User: The target is an antitoxin from candidate division MSBL1, possibly one domain of it. Its site is mostly helical, with a short loop, and the binder is an antibody Fv.

Target sequence: MSETVERGGEIRKDPNICDGAPVVEGTRTRVLDIVIAFEHEGLSPDEIVDRYPQLDLGDVHSALSYYYKNVEEIKEALRKKDELWAEK

Starting design: VH: EVQLQQSGPELVKPGASVKISCKTSGYTSTSSTSYWVKQSLGKSLEWIGGNLILIDFPTYKQFFKGKATLTVDKSSSTAYMELRSLTSEDSAVYYCARSLRGLYTLMDFWGQGTSVTVSS VL: DIVMTQSQKFMSTSVGDRVSVTCKSSQNVRNLLAWYQQKPGQSPKALIYSISNRASGVPDHFTGSGSGTDFTLTISNVQSADLAEYFCQQNTFFGSTFGGGTKLEIK

Modelled complex:
């Protein structure tokens, strides 16, 4: 079985990108940004793709899948952003 | 029709706590945000916080951290706000509100308000 | 916190007039801007979301406009039923803020 792997919307953590936050591989778009757009703003995956032209639909769904599988990590990230907001 | 029914008025003494309920009836999505708003007599609306219902994640205006606790019971479609260590400055009408899916930034449905009076 | 300023606290008008309620934010709020109406003795009611979209059941004589930090609710052909207080609101997930309100009186 030989398979050429094209860009598949993988979620990566790299200490040099967004302080190691989960991002869509090959971009600086955080999973957290997609979660806020989806959950708070109520954007559909298609509308999220429109907002983030570097993403395709598979990337958005990969980010949402990561979110549902890592809810506690995402809640901690949300809590941390909330603390930074509150300092202002 | 979607409706939010809040618990009745509260007359309490300083230092007490109250827990206000907000039951949603009618058809709605569990992936919306539940909001709480304070309005003192003759004053503007004051955002207390919101709770992202699906993951039960509350956020609060800084002033209300430590004062308010927002929770949800998804099985009964009921949101709660507990206010602790009450003082006369907490006397107000408290509203719950809820977004619809696709309009999460909008407080589209509002409860009738719950009057809280803190008296010495 | 993002401060929402409604510079006019009171406005007086007549039936049939056109009025504009203004709202200014201390920061760019993108399209996360809404307007609410509160009639005397009632709960607030959603009017406008995403700057210019009318909420369900809202009459078309209410229009929203603006961008960035400057927003306007326009009430054309004012009706006696429009006697109310009007609030703008920004709603970012981590912090939401209402304007101070504008009370519209009908002569």
């Amino acid at each position: 079985m030989s398979e050429t792997v094209e860009r598949g919307g993988e979620i990566r953590k790299d200490p040099n990108i967004c302080d190691g936050a989960p991002v869509v591989e090959g971009t600086r778009t955080r999973v957290l940004d997609i979660v806020i757009a989806f959950e708070h703003e109520g954007l559909s995956p298609d509308e999220i793709v429109d907002r983030y032209p570097q993403l395709d639909l598979g990337d958005v769904h990969s980010a949402l899948s990561y979110y549902y599988k890592n809810v506690e990590e995402i809640k901690e990230a949300l809590r941390k952003k909330d603390e930074l907001w509150a300092e202002k | 029709e979607v409706q939010l029914q809040q618990s009745g008025p509260e007359l309490v003494k300083p230092g007490a706590s109250v827990k206000i309920s907000c039951k949603t009836s009618g058809y709605t999505s569990t992936s919306s945000t539940s909001y709480w708003v304070k309005q003192s007599l003759g004053k503007s609306l004051e955002w207390i916080g919101g709770n992202l219902i699906l993951i039960d994640f509350p956020t609060y205006k800084q002033f209300f951290k430590g004062k308010a606790t927002l929770t949800v019971d998804k099985s009964s479609s009921t949101a709660y706000m507990e206010l602790r260590s009450l003082t006369s400055e907490d006397s107000a009408v408290y509203y719950c509100a809820r977004s619809l899916r696709g309009l999460y930034t909008l407080m589209d449905f509002w409860g009738q308000g719950t009057s809280v009076t803190v008296s010495s | 916190d993002i401060v929402m300023t409604q510079s006019q606290k009171f406005m007086s008008t007549s039936v049939g007039d056109r009025v504009s309620v203004t709202c200014k934010s201390s920061q760019n709020v993108r399209n996360l801007l809404a307007w609410y109406q509160q009639k005397p003795g009632q709960s607030p009611k959603a009017l406008i979301y995403s700057i210019s979209n009318r909420a369900s059941g809202v009459p078309d004589h209410f229009t929203g406009s603006g961008s960035g930090t400057d927003f306007t609710l326009t009430i054309s052909n004012v009706q006696s039923a429009d006697l109310a207080e009007y609030f703008c609101q920004q709603n970012t997930f981590f912090g939401s803020t209402f304007g101070g309100g504008t009370k519209l009186e009908i002569k």

Where do they meet?

Expert: Structures and binding changes here are computed, not measured. Numbering is sequential along each chain; binder residues carry VH or VL, and all others are the target's.

VH I55 and VH F57 cover a largely hydrophobic patch formed by target Y67, V71, K75, L78 and R79. VL F93 and VL F94 lie against target I36, H40, L78, K81, D82 and W85. VH CDR3 and VL CDR1 meet target F38 to E41, where a helix gives way to the loop at G42.

User: Is VH L54V/F57T/G102P expected to keep, gain or lose binding?

Expert: It is likely to lose binding, so the start remains the baseline, our best design so far. VH F57 rests on target L78 and R79, while VH L54 and VH G102 only graze the site. The variant cannot be placed reliably, so lost aromatic packing is only a possible cause.

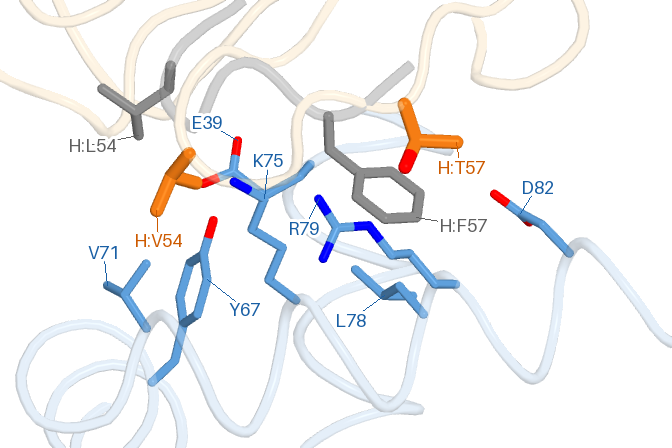
VH F57T/L54V near target Y67, L78 and R79, with old side chains gray, new ones orange and target residues blue. The close-ups each come from a single predicted structure, whose polar contacts are dashed; the text counts only contacts that most of the models share.

User: Does VH T59F/Y104G improve affinity?

Expert: Yes, predicted affinity improves, and this becomes the baseline. VH 59 gives up a faint contact with target D82, and VH G104 skims H40 and E41 where tyrosine skimmed E41. VH L52 gains H40, although VL F93 loses its hydrogen bond there and VL F94 leaves I36. Removing tyrosine may let the loop settle, but the contacts offer no clear explanation.

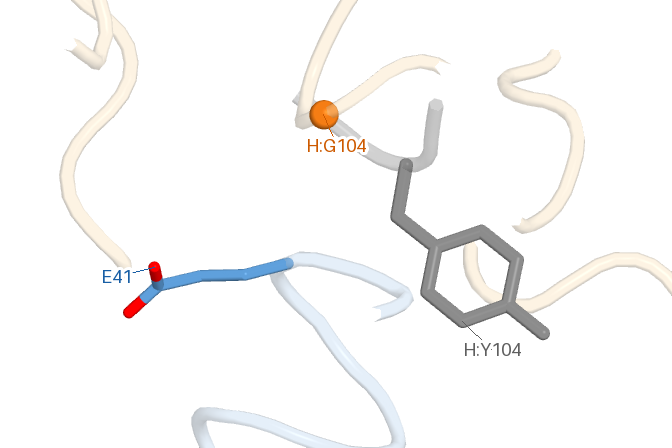
VH Y104G beside target E41, with the old binder laid onto the new pose.

User: Rate VH F59L with VL L32P/F94V: helps, hurts or neutral?

Expert: It hurts, by prediction. VH L59 reaches target H40, but VL P32 loses leucine's contact with E41, and VL V94 keeps W85 while dropping K81 and D82. The VL R30 salt bridge to E41 and the VL N91 hydrogen bond to H40 also go, suggesting a general loosening of VL.

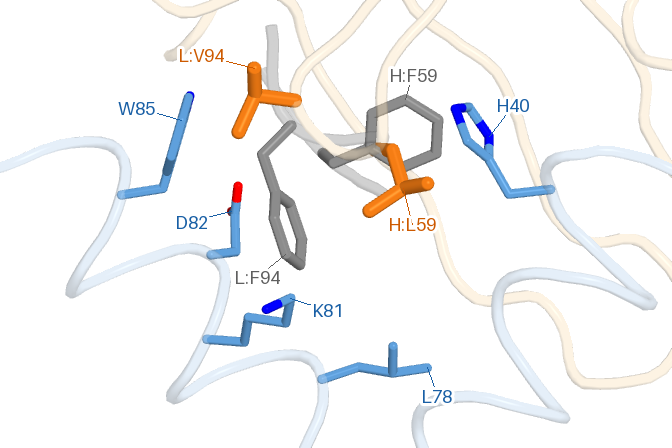
VL F94V and VH F59L with target H40, K81, D82 and W85.

User: Report the expected outcome of VH F57I/G104R with VL F93L.

Expert: Binding is likely much impaired relative to the baseline. The mutations remove rings that cover target I36, H40, L78 and R79, and put a long charged chain where glycine sits beside E41. No dependable pose emerges to separate these effects.

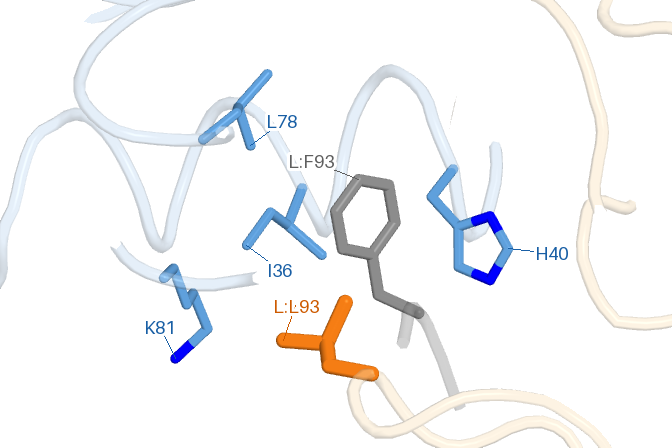
VL F93L laid onto the earlier pose, near target I36, H40 and L78.

User: Should VH Y35T/G104F with VL L32R keep, gain or lose binding?

Expert: A loss is expected. VL L32 lies against target E41, whereas arginine only brushes that region despite its complementary charge. VH F104 makes little contact, and VH T35 loses tyrosine's light touch on H40. VH L52, VH T105 and VL N91 also release H40, which may outweigh VH L54 gaining Y68.

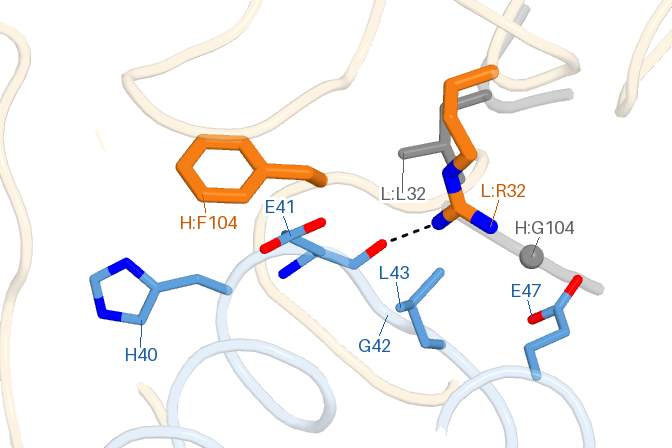
VL L32R and VH G104F near target H40, E41 and E47, with the old binder laid onto the new pose.

User: Does VH D56P with VL F94L improve affinity?

Expert: No, predicted affinity drops sharply. VH D56 only grazes target K75, while VL F94 covers K81, D82 and W85. Proline could distort VH CDR2, and leucine offers less flat surface than phenylalanine, but the variant's placement is too uncertain to tell.

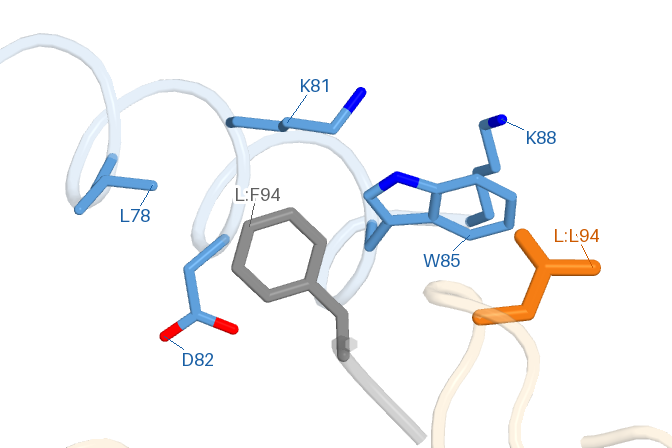
VL F94L laid onto the earlier pose, beside target K81, D82 and W85.

User: Does VH F59L with VL F93I help, hurt or make no difference?

Expert: It is predicted to hurt. VH F59 has no stable partner here, while VL F93 nestles against target I36, H40 and L78. Branched isoleucine may fit that surface poorly, though there is no trustworthy pose to confirm it.

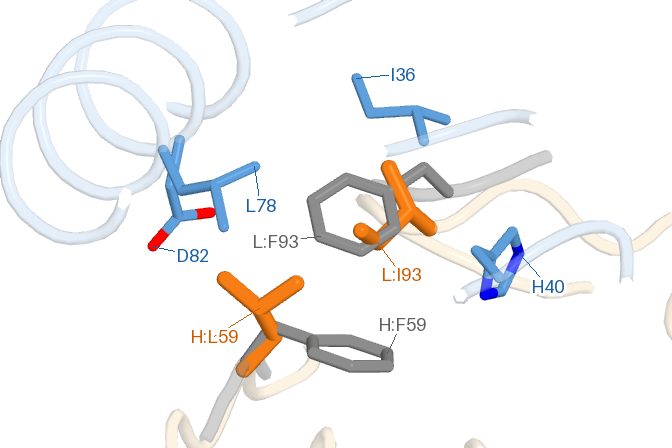
VL F93I and VH F59L with target I36, H40, L78 and D82.

User: How should VH L103K/T105G compare with the baseline?

Expert: It is likely comparable, and is not carried forward. Neither residue at VH 103 holds the target. Glycine at VH 105 gives up threonine's packing against H40 and E41, and VH L52 leaves H40. New backbone hydrogen bonds, from VH G104 to E41 and VL F93 to H40, may compensate.

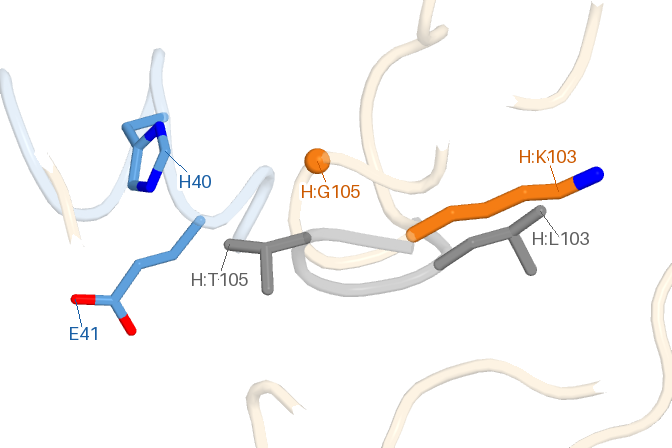
VH T105G/L103K near target H40 and E41.

User: Would VH I55M with VL N91S/F94E keep, gain or lose binding?

Expert: It is likely to keep it, and the baseline stays. VH M55 preserves the backbone hydrogen bond to target K75 and still covers Y67, exchanging V71 for I74 and L78. VL S91 and VL E94 lose their predecessors' contacts, while VH L54 gains Y67 and Y68. Extra hydrophobic packing may offset the losses; the VL F94 ring appears dispensable in this combination.

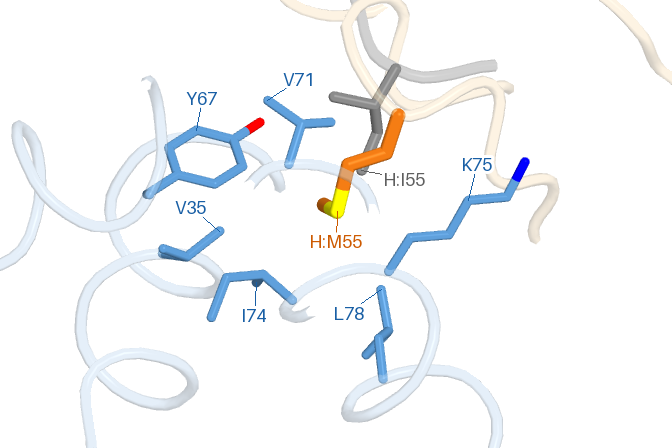
VH I55M among target Y67, V71, I74, K75 and L78.

User: Is affinity improved by VH R101Y/G104A/T105A?

Expert: No, modelled affinity is steady, so these are not adopted. VH Y101 stays against target G42 but lacks arginine's salt bridge to E39 and its contacts with F38. VH A104 forms a backbone hydrogen bond with E41, and VH A105 still meets H40. Small residues seem to suit this close approach.

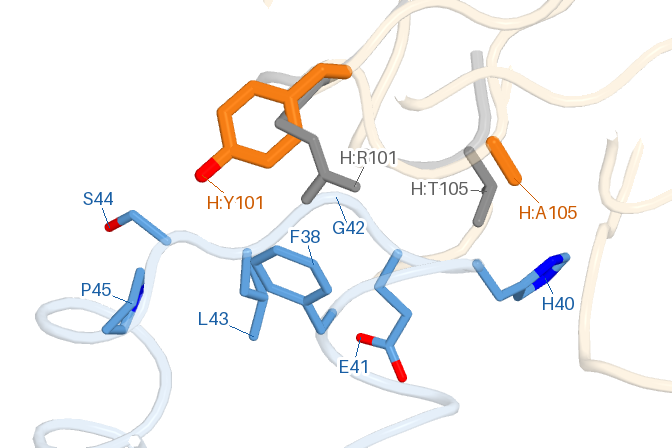
VH R101Y/T105A beside target F38, H40, E41 and G42.

User: Rate VH T33G/D56E with VL N91Y.

Expert: It hurts in the prediction. VL Y91 loses the backbone hydrogen bond to target H40, VH G33 loses faint contacts with E39 and H40, and VH 56 still just grazes K75. The pose shifts, bringing VH F59 onto H40 but costing VH R101 its polar links to F38 and E39. Those losses may explain the decline.

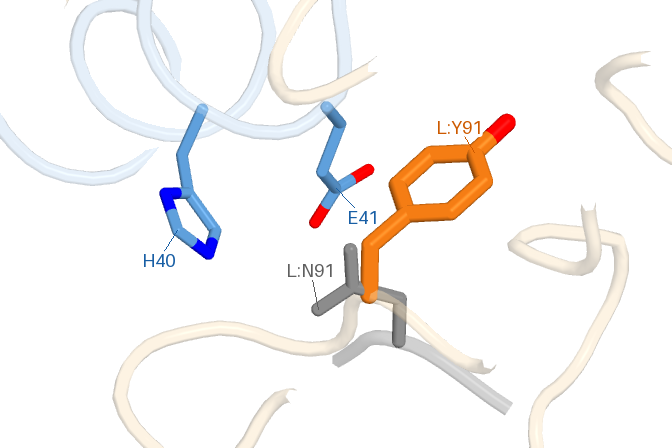
VL N91Y next to target H40 and E41.

User: Report the expected outcome of VH S34M/L52I/T105G.

Expert: Binding is likely improved, making this the baseline. VH I52 contacts target E39 where leucine contacted H40, and VH 34 remains off the interface. VH G105 sheds threonine's packing, while the VH L103 backbone bonds to G42, perhaps helped by added flexibility. VH L54 gains Y68 and VH F59 gains H40, although VH R101 and VL R30 lose contacts. VH T105G also appeared in a neutral round, so it cannot take sole credit.

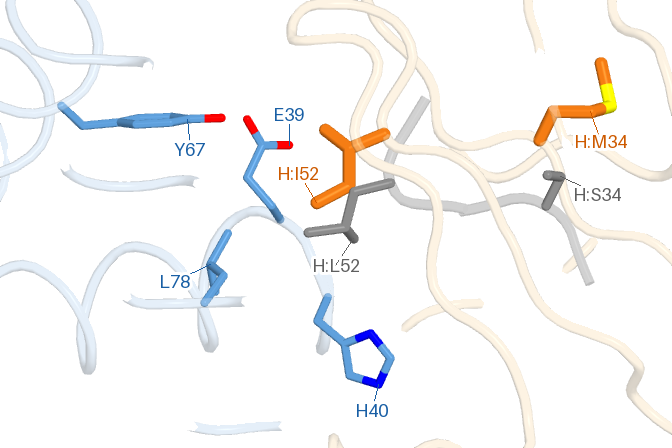
VH L52I/S34M with target E39, H40, Y67 and L78.

User: Is VH F57L/G104N with VL L32K expected to keep, gain or lose binding?

Expert: It is likely to lose a great deal. VH L57 retains target K75 and L78 but misses R79, and VL N91 loses its hydrogen bond to H40. Yet VH N104 keeps the backbone bond to G42, and VL K32 adds a salt bridge and hydrogen bond to E41. The contacts hardly explain so large a drop; removing the ring and partly burying a charge may both be costly.

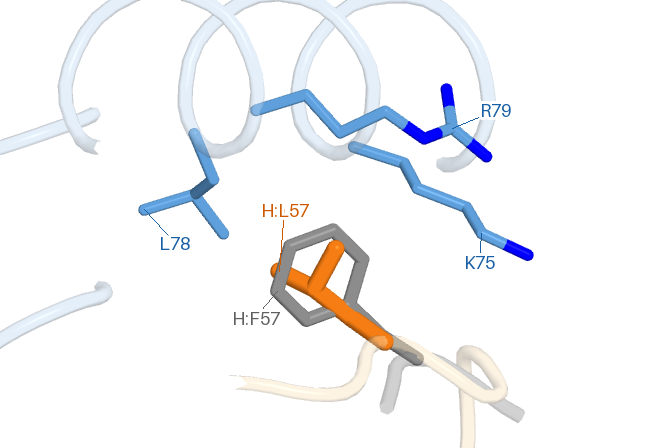
VH F57L against target K75, L78 and R79.

User: Does VH L103I/G104Q with VL N91T improve affinity?

Expert: No, computed affinity drops. Both VH positions lose their backbone hydrogen bonds to target G42, and VL T91 only brushes H40, where asparagine bonded to the backbone. A branched residue followed by a larger one may disfavor the loop shape that pairs with G42.

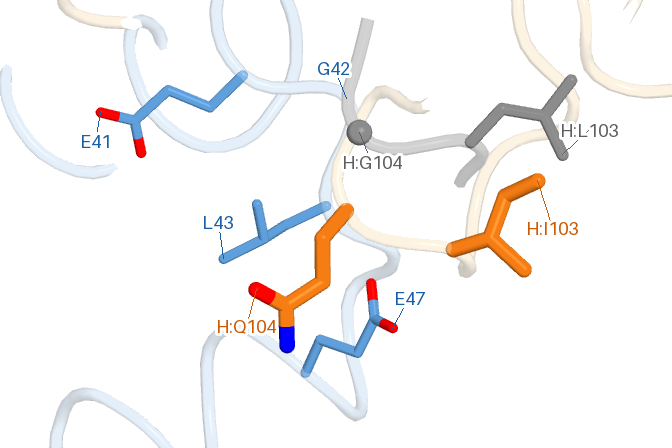
VH G104Q/L103I near target E41, G42, L43 and E47.

User: Rate VL L32I/N91T: helps, hurts or neutral?

Expert: It is predicted to help, and becomes the baseline. VL I32 rests against target E41 as leucine did, while VL T91 again gives up the hydrogen bond to H40. These contacts do not explain the gain. They do suggest that the previous round suffered more from its VH mutations than from VL N91T.

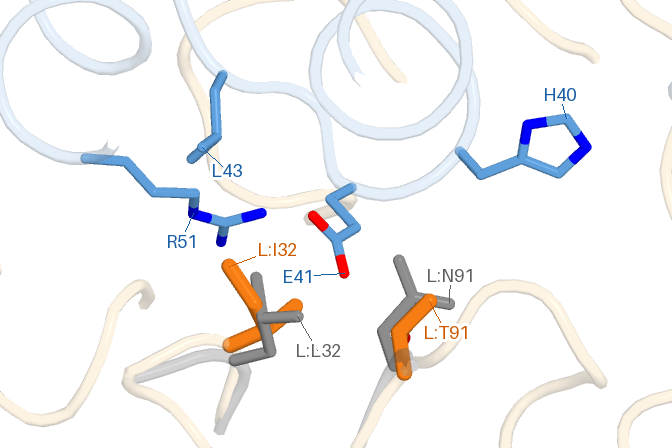
VL L32I/N91T with target H40, E41, L43 and R51.

User: What is expected of VL T92S/F93N relative to the baseline?

Expert: Binding is likely impaired. VL F93 spans target I36, H40, K81 and D82, whereas asparagine merely skims E41 and W85. VL S92 adds only a faint touch on E41. New hydrogen bonds from VH T33 and VH Y35 apparently cannot replace the ring's broad packing.

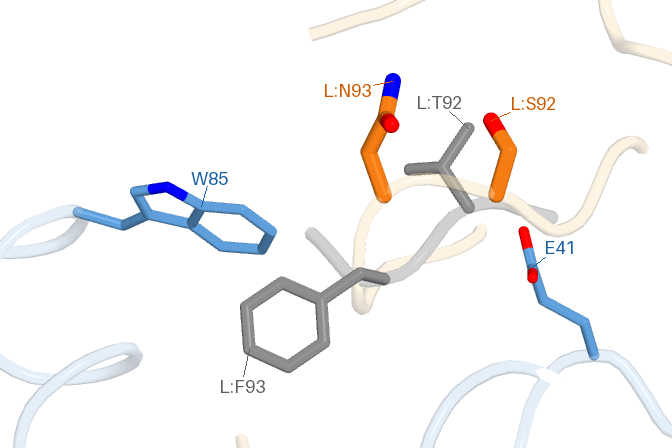
VL F93N/T92S near target E41 and W85, with the old binder laid onto the new pose.

User: Should VL I32A/G95Y keep, gain or lose binding?

Expert: It is expected to lose binding. Unlike glycine, VL Y95 reaches the target, bonding to D82 and leaning on W85. But VL A32 no longer holds E41, and VL F93 trades I36, H40 and K81 for W85 as VL F94 takes up H40. The added ring may displace better packing than it supplies.

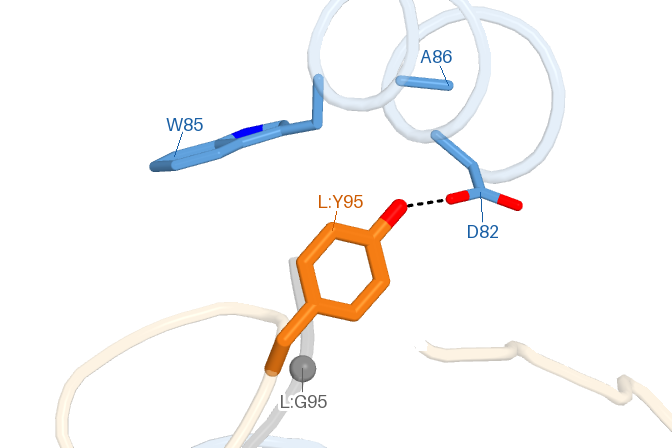
VL G95Y beside target D82, W85 and A86.

User: Does VH I55Q/F59Y improve affinity?

Expert: No, predicted affinity falls steeply. VH Q55 keeps the backbone hydrogen bond to target K75 but loses isoleucine's packing with Y67, V71 and K75, as might be expected of an amide on a greasy patch. VH Y59 extends from H40 to I36 and L78. However, the binder shifts, VH L54 leaves Y68, and VH L103 and VH G104 lose their bonds to G42.

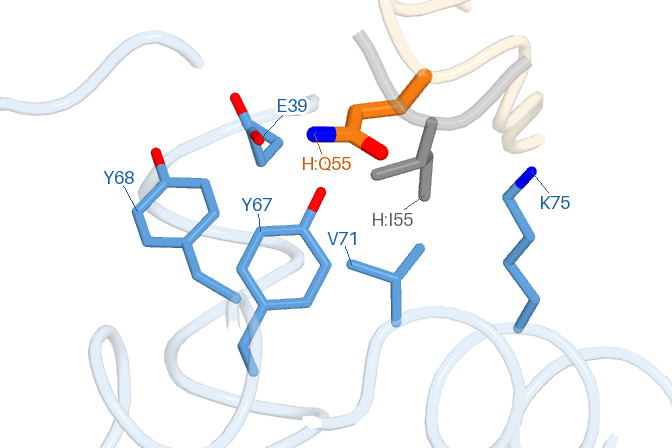
VH I55Q among target Y67, Y68, V71 and K75.

User: Which design is best overall?

Expert: The one carrying VH S34M/L52I/T59F/Y104G/T105G and VL L32I/N91T. It is predicted to bind far better than the start, with a confidently modelled interface.

Final design: VH: EVQLQQSGPELVKPGASVKISCKTSGYTSTSSTMYWVKQSLGKSLEWIGGNIILIDFPFYKQFFKGKATLTVDKSSSTAYMELRSLTSEDSAVYYCARSLRGLGGLMDFWGQGTSVTVSS VL: DIVMTQSQKFMSTSVGDRVSVTCKSSQNVRNILAWYQQKPGQSPKALIYSISNRASGVPDHFTGSGSGTDFTLTISNVQSADLAEYFCQQTTFFGSTFGGGTKLEIK

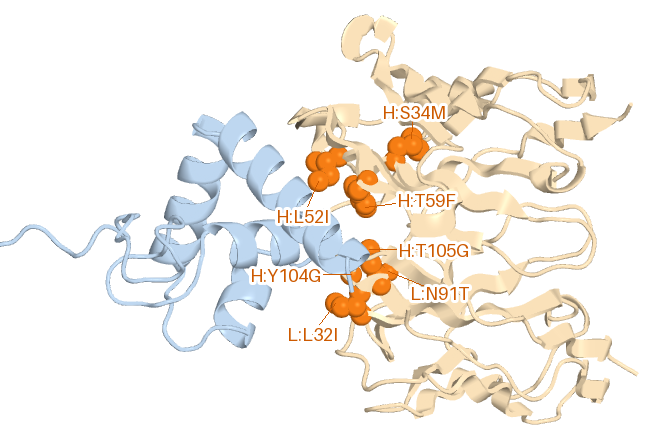
The final complex, with the target pale blue, the binder pale orange and side chains that differ from the start as orange spheres.

User: What does this target want from a binder?

Expert: Mutations always came in groups, so individual preferences are inferences. The predictions favor hydrophobic cover on the helices: isoleucine or methionine at VH 55 against target Y67 and K75, phenylalanine at VH 57 over L78 and R79, and phenylalanine at VL 93 against I36 and H40. VH I52, VH L54 and VH F59 extend that cover. VL F94 meets W85, though the evidence for needing it is mixed.

Near target G42, they favor small residues at VH 104 and VH 105, with glycines in the best design, where the backbone of VH 102 to 104 bonds to the target's. VL 32 does best with isoleucine or leucine against E41. Salt bridges complete the interface, from VH R101 to E39, VH K65 to D82 and VL R30 to E41.

The predictions argue against replacing the rings at VH 57 or VL 93, putting a polar residue at VH 55, adding bulk at VH 104, or placing a positive charge at VL 32 simply because a target glutamate is nearby.